Student: The target is a SLOG family protein from Paenibacillus: MIDKTICFTGHRPNKLGGYDENNPIAKYVKEQLNAEILNAILYGGYTRFIAGGALGVDTWAAEEVLYFRDEVGLDITLELFAPFEGQEVKWFEESKKRYFSIMERCNKVVNVCEPGYAAWKMIVRDKAMVDESGLVMAVWNGDLGRSGTGHTVEYAKKMKRDMIIIDPRFYNATITLG

The starting design is a 63-residue minibinder: MIREKRIEQLEILAGNYEKMIKKRKSQIKKSGKSSLTRRIYKIRLKRYEKNEKAIRKMIKELR

In silico complex, binder last:
Amino acid sequence: MIDKTICFTGHRPNKLGGYDENNPIAKYVKEQLNAEILNAILYGGYTRFIAGGALGVDTWAAEEVLYFRDEVGLDITLELFAPFEGQEVKWFEESKKRYFSIMERCNKVVNVCEPGYAAWKMIVRDKAMVDESGLVMAVWNGDLGRSGTGHTVEYAKKMKRDMIIIDPRFYNATITLG
Amino acid sequence: MIREKRIEQLEILAGNYEKMIKKRKSQIKKSGKSSLTRRIYKIRLKRYEKNEKAIRKMIKELR
């Protein structure tokens, strides 16, 4: 059911405080993902979640969904839309293990494109996720056109999907935003 | 699925929401009256409070 489906998009770790996830930006983003996912389930009636499997937000969101499904016991599903089989082959071993754990635990894996790296395959995967979803939950700093996240948000607007935007710049209340 | 284990997980989650609510209330108090940042934190706080209330209701119903 598209109207009960959420897909995730968001920045990679380099835009979220780096690969050490104990940083305050990553902690804030994870806190917001927890709260928005739970709210969507309890008050929005969302039951189907789609993640892209990339490092960063995709991984964190998938892990939150699996936490709510497996530890809290909510009646929800996770699907993994990879751009192609083998997207992880050049990742560090810890990142690969994390990805394989999500693949093994999720309800469904879709390899959207044929194997082999190409940047356009990430775009095709992102569009496929939006096409299957009624709401896009995006971790995005508002920077149009400079990232895959910005392209996905623009596509979701064109397709008139509901959106929840988590802006990582709000990790600190004292930060001045222009 | 063991009901007692679900209650335990829900109690942990509710406690985390209590901590997040307290922290965000303190940040709103300390931040002065900046309209944009304060409004965003108030929206977050509202979500946390709804979520905590629902979690505690689920605990009651499981007991």

Where do they meet?

Tutor: Two binder helices lie against a largely helical site. The first reaches target Glu71, Val72 and Gly73, along with Glu31 and Asn34. The second follows the target helix from Tyr28 to Tyr43 and also meets Phe170 and Ala173. All the structures and binding effects we discuss come from computation, not measurement.

Student: Each round builds on the best design so far, the baseline. What do the swaps Q9Y, N51S and A54M do?

Tutor: Computed binding goes down sharply. In the baseline, binder Asn51 hydrogen-bonds to target Asn39 and the Ala35 backbone, while binder Gln9 and Ala54 touch target Glu71 and Tyr43 respectively. The variant cannot be placed reliably, so the cause is unclear.

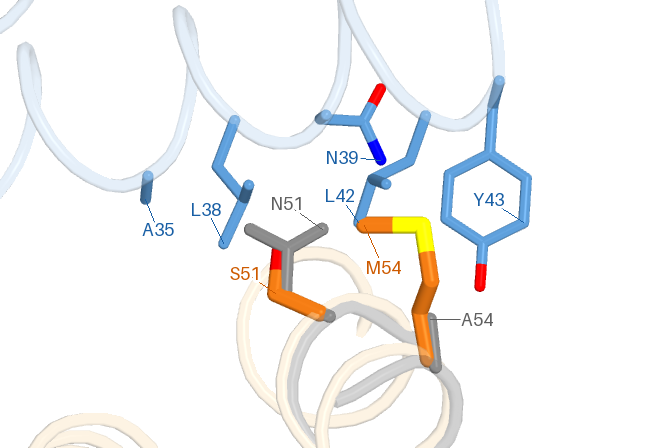
N51S and A54M overlaid on the baseline pose near target Ala35, Asn39 and Tyr43, with old side chains gray, new ones orange and target residues blue. Throughout, dashed lines are the polar contacts of just the one model drawn; only those that persist from model to model count as bonds in the text.

Student: What about K5R with R6Y?

Tutor: That is a much poorer predicted binder. Binder Arg6 originally rests against target Val72 and Gly73, while binder Lys5 only grazes target Glu71. A rigid ring may fit badly at position 6, but there is no dependable pose to confirm it.

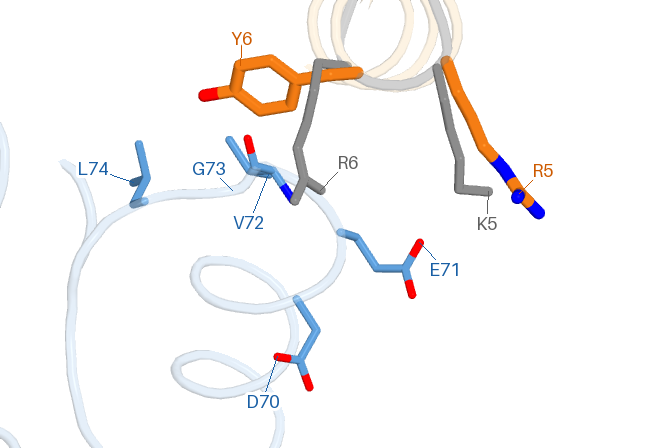
R6Y and K5R overlaid on the baseline pose beside target Glu71, Val72 and Gly73.

Student: And Y41W with R47Q?

Tutor: Computed binding goes up greatly, and this becomes the baseline. Binder Trp41 keeps tyrosine's hydrogen bond to the target Phe170 backbone and loses the one to Ala173, but lies against Asn172 as well as Ala173. Its broader ring may cover that loop better.

Binder Gln47 trades arginine's salt bridge with target Glu36 for a hydrogen bond and touches Ala35 and Asn39. Binder Arg44 leaves target Tyr28 and pairs with Glu36 instead. Neither swap can take the credit alone.

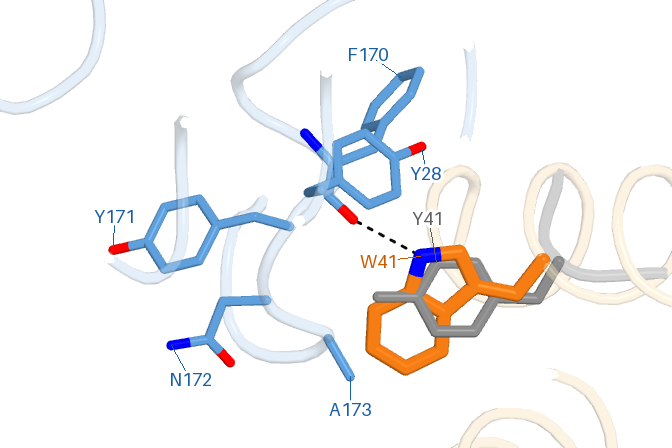
Y41W among target Phe170, Asn172 and Ala173.

Student: How do R6K, Q9D and N51Q fare?

Tutor: They make a far poorer predicted binder, with no trustworthy pose. Binder Asp9 might repel target Glu71, and the longer Gln51 might miss asparagine's hydrogen bond to the target Ala35 backbone. Both ideas rest only on the old contacts.

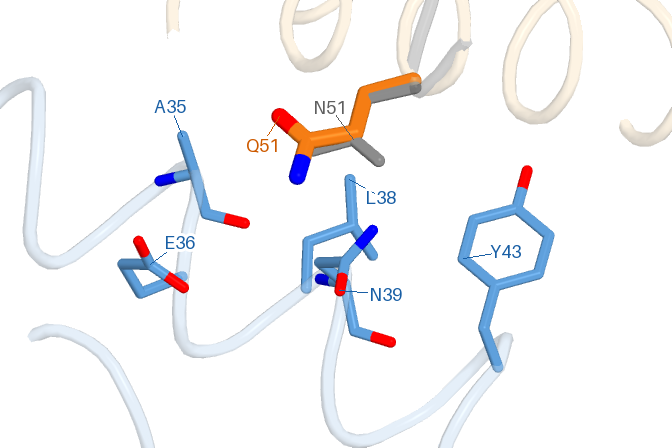
N51Q overlaid on the baseline pose near target Ala35, Leu38 and Asn39.

Student: What happens with Q9A, K33S and R44Q?

Tutor: Computed binding goes up, and all three swaps are carried forward. Binder Gln44 gives up the salt bridge to target Glu36 but hydrogen-bonds to both Tyr28 and Gln32, where arginine bonded to Gln32 alone. An amide can both donate and accept, which may suit that polar pair. Binder Ala9 still touches target Glu71, and binder loop position 33 has no lasting contact before or after. Their separate contributions are unknown.

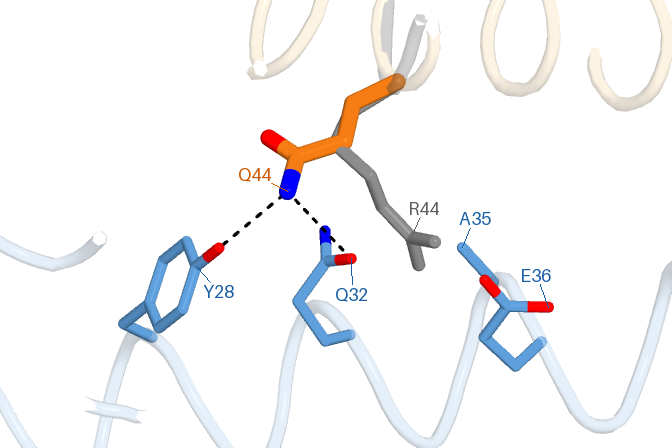
R44Q with target Tyr28, Gln32 and Glu36.

Student: Then K5E, R6I and Q44Y?

Tutor: Computed binding drops steeply. Binder Tyr44 leans on target Gln32 but makes neither of glutamine's hydrogen bonds. Binder Ile6 only brushes target Val72, and binder Glu5 and Ala9 are out of contact with target Glu71. Both patches seem to loosen.

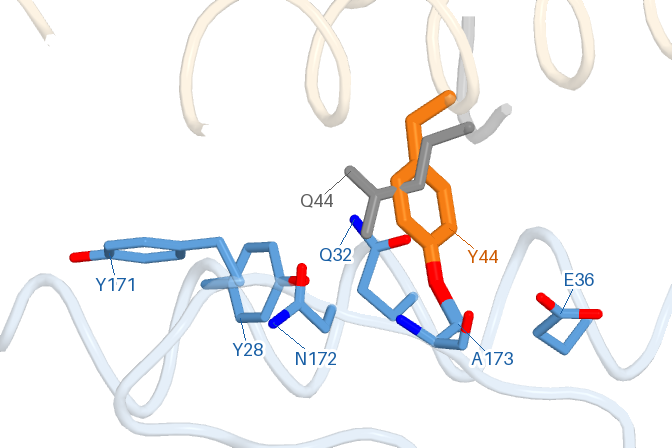
Q44Y near target Tyr28, Gln32 and Glu36.

Student: What do G32R and T37N give?

Tutor: Computed binding is about level, so the baseline stays. Binder Asn37 sits against target Phe170 as threonine did. In the binder loop, Gly32 hardly reached target Thr174 and Ile175, and arginine finds no steady partner.

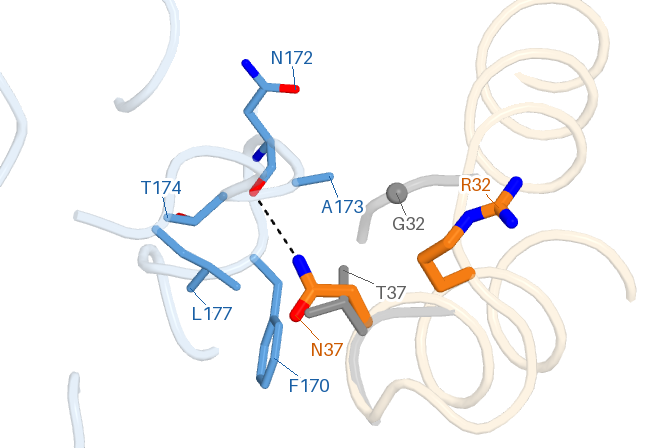
T37N and G32R near target Phe170, Ala173 and Thr174.

Student: And G32R paired with K23N?

Tutor: There is no real change in computed binding. Neither lysine nor asparagine at binder position 23 engages the target consistently, and nor does binder Arg32.

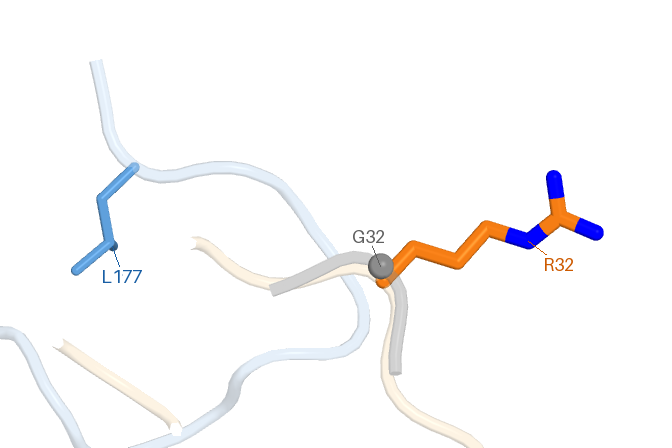
G32R with target Leu177.

Student: How about M20I, N51L and A54E?

Tutor: It is a comparable predicted binder, and is not kept. Binder Leu51 loses the hydrogen bond to the target Ala35 backbone but nestles among Ala35, Leu38, Asn39 and Tyr43, so nonpolar packing may compensate. Binder Glu54 meets target Leu42 and Tyr43 more fully than alanine did, although binder Lys50 loses its hydrogen bond to that tyrosine. Binder Ile20 retains the contact with target Glu31.

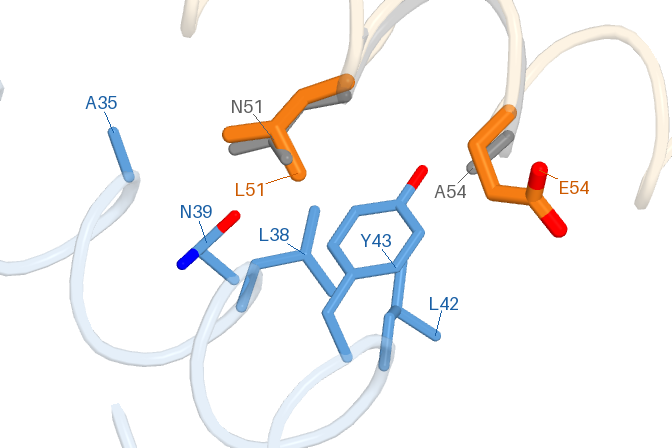
N51L and A54E beside target Leu38, Asn39, Leu42 and Tyr43.

Student: What comes of K30S and K50Q?

Tutor: Computed binding holds about steady. Binder Gln50 preserves both the packing and the hydrogen bond with target Tyr43. That bond uses the binder's backbone, which probably explains why it survives the swap. Binder position 30 has no regular partner either way.

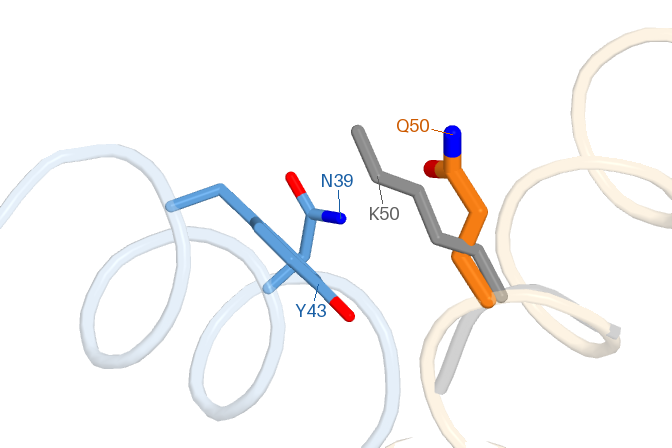
K50Q with target Asn39 and Tyr43.

Student: And R6Q with K23N?

Tutor: Computed binding stays roughly the same. Binder Gln6 lets go of target Gly73 but remains against Val72 and hydrogen-bonds to its backbone, suggesting that a positive charge is dispensable here. Binder Asn23 again makes no lasting contact.

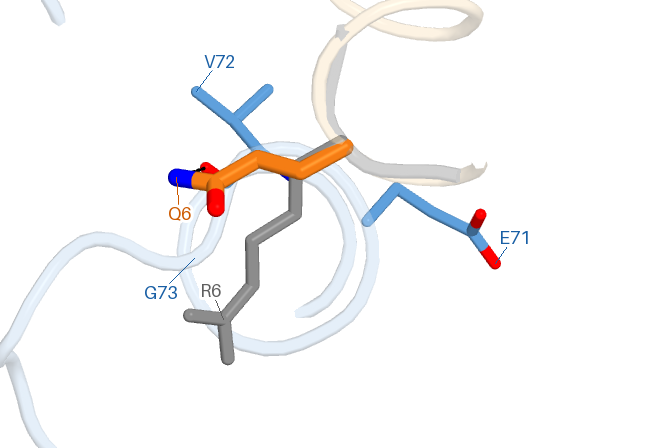
R6Q beside target Glu71, Val72 and Gly73.

Student: What about L13T, G32I and Q44L?

Tutor: The result is a much poorer predicted binder. Binder Leu44 touches target Tyr28 and Gln32, but its side chain cannot hydrogen-bond to them. Binder Thr13 replaces leucine's packing against target Tyr67 with a hydrogen bond, and binder Ile32 has no steady contact. Losing polarity at 44 or nonpolar bulk at 13 could each be responsible.

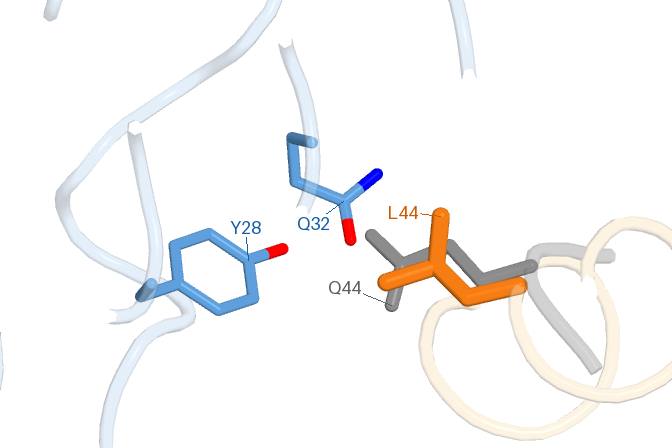
Q44L with target Tyr28 and Gln32.

Student: How do L36E and T37N turn out?

Tutor: Computed binding is essentially unchanged. Both new binder residues still lie against target Phe170, and binder Asn37 also reaches target Ala173. This edge of the interface appears to tolerate polar side chains.

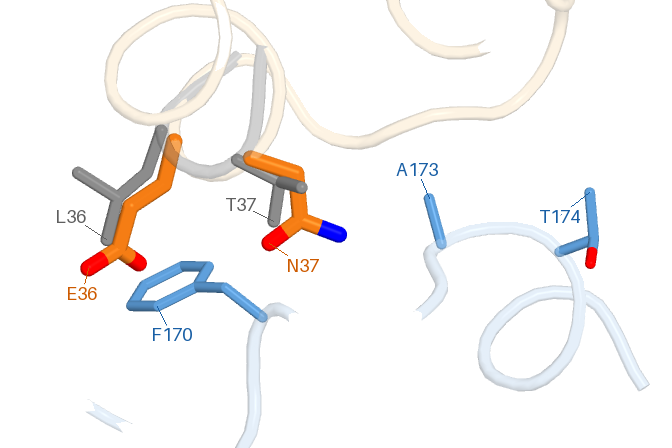
T37N and L36E near target Phe170 and Ala173.

Student: What do R6I, L10M and L13A do?

Tutor: Computed binding goes down, and the binder sits differently. Its residue 6 moves from target Val72 and Gly73 to Leu74, its residue 10 from Val72 to Leu42, and its residue 13 from Tyr67 to Leu38. The original trio may help hold the first helix in position.

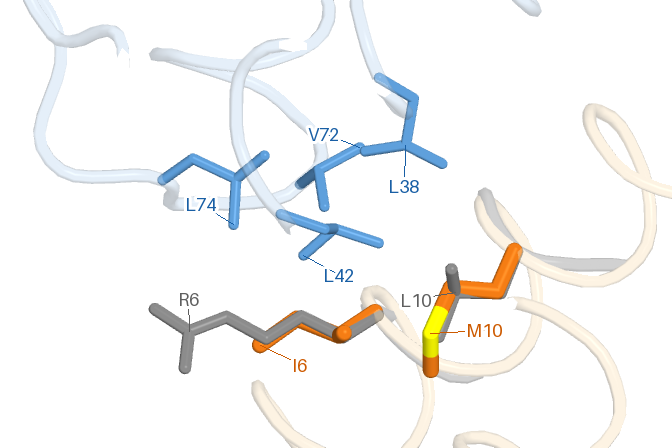
R6I and L10M, with the old binder overlaid on the new pose, near target Leu42, Val72 and Leu74.

Student: And L13V, Y17V and Y48R?

Tutor: Computed binding falls a long way. Binder Tyr17 hydrogen-bonded to target Asn34 and pressed against Leu38, whereas the short valine only skims that leucine. Binder Arg48 keeps the hydrogen bond to target Gln32 but lacks the ring's contact with Ala35. Binder Val13 still reaches target Tyr67, while the salt bridge from binder Arg24 to target Glu31 disappears. Removing two aromatic rings plausibly thins the middle of the interface.

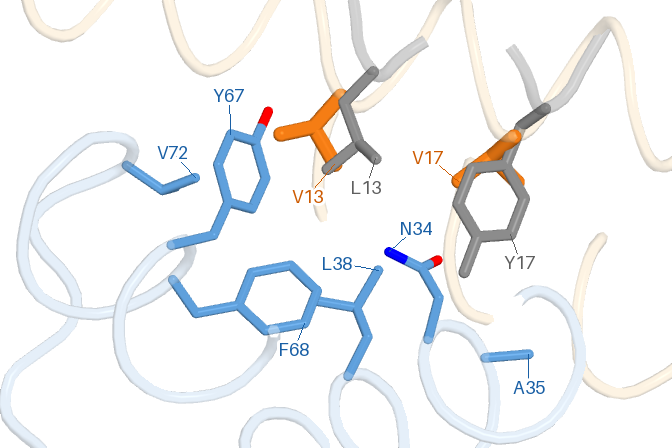
L13V and Y17V among target Asn34, Leu38, Tyr67 and Val72.

Student: What follows from M20P, T37A and A54R?

Tutor: It is a poorer predicted binder, though the swapped residues' contacts don't explain why. Binder Pro20 and Ala37 still meet target Glu31 and Phe170 respectively, and binder Arg54 rests on target Leu42 and Tyr43. Proline may distort the binder's first helix, where Ala9 loses target Glu71 and Leu10 loses target Val72.

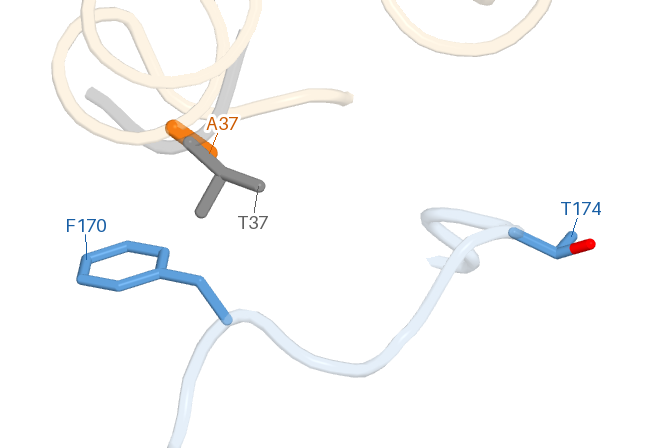
T37A with target Phe170 and Thr174.

Student: And K5V with T37W?

Tutor: Computed binding goes down heavily. Binder Trp37 extends beyond target Phe170 to Arg169 and Ala173, but binder positions 5 and 9 lose touch with target Glu71. The bulky ring might tilt the binder, or losing Lys5 might matter more than its faint contact suggests.

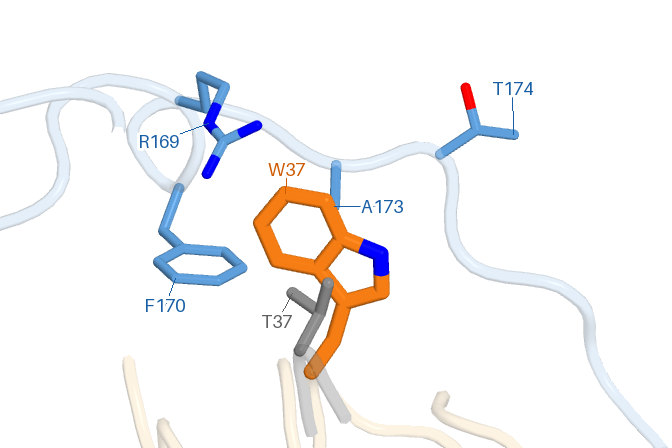
T37W near target Arg169, Phe170 and Ala173.

Student: Which design comes out best overall?

Tutor: The baseline from round five, carrying Q9A, K33S, Y41W, R44Q and R47Q. It is a far better predicted binder than the start, with a confidently modelled interface: MIREKRIEALEILAGNYEKMIKKRKSQIKKSGSSSLTRRIWKIQLKQYEKNEKAIRKMIKELR

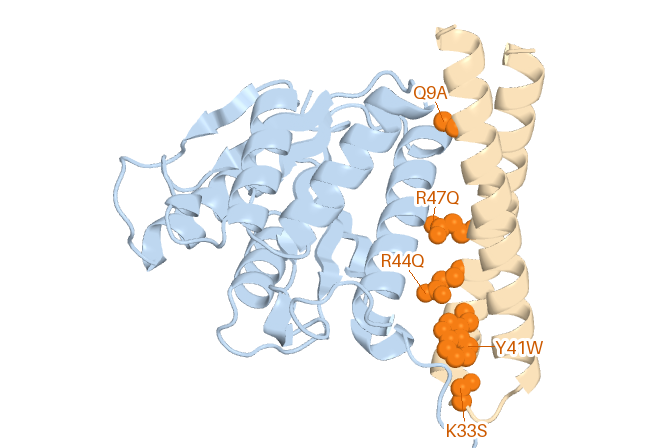
The whole final complex, with the target pale blue, the binder pale orange and side chains that differ from the start as orange spheres.

Student: So what does this target want from a binder?

Tutor: On the binder's second helix, the predictions favor tryptophan at 41 against target Phe170, Asn172 and Ala173, and neutral amides at 44 and 47, hydrogen-bonding to target Tyr28, Gln32 and Glu36. Binder Tyr48 covers target Ala35, while the binder's nonpolar Ile55 and Met58 meet target Leu38 and Leu42. Binder position 51 accepts asparagine or leucine.

On the first helix, they favor arginine or glutamine at 6 and leucines at 10 and 13, facing target Val72 and Tyr67, with a small alanine at 9. Binder Tyr17 spans target Asn34 and Leu38, and binder Arg24 pairs with target Glu31.

Swaps always came in groups, so the warnings are tentative. The predictions lean against tyrosine or leucine at binder position 44, smaller residues at 13, replacing Lys5 or the tyrosines at 17 and 48, tryptophan at 37, and proline within the first helix.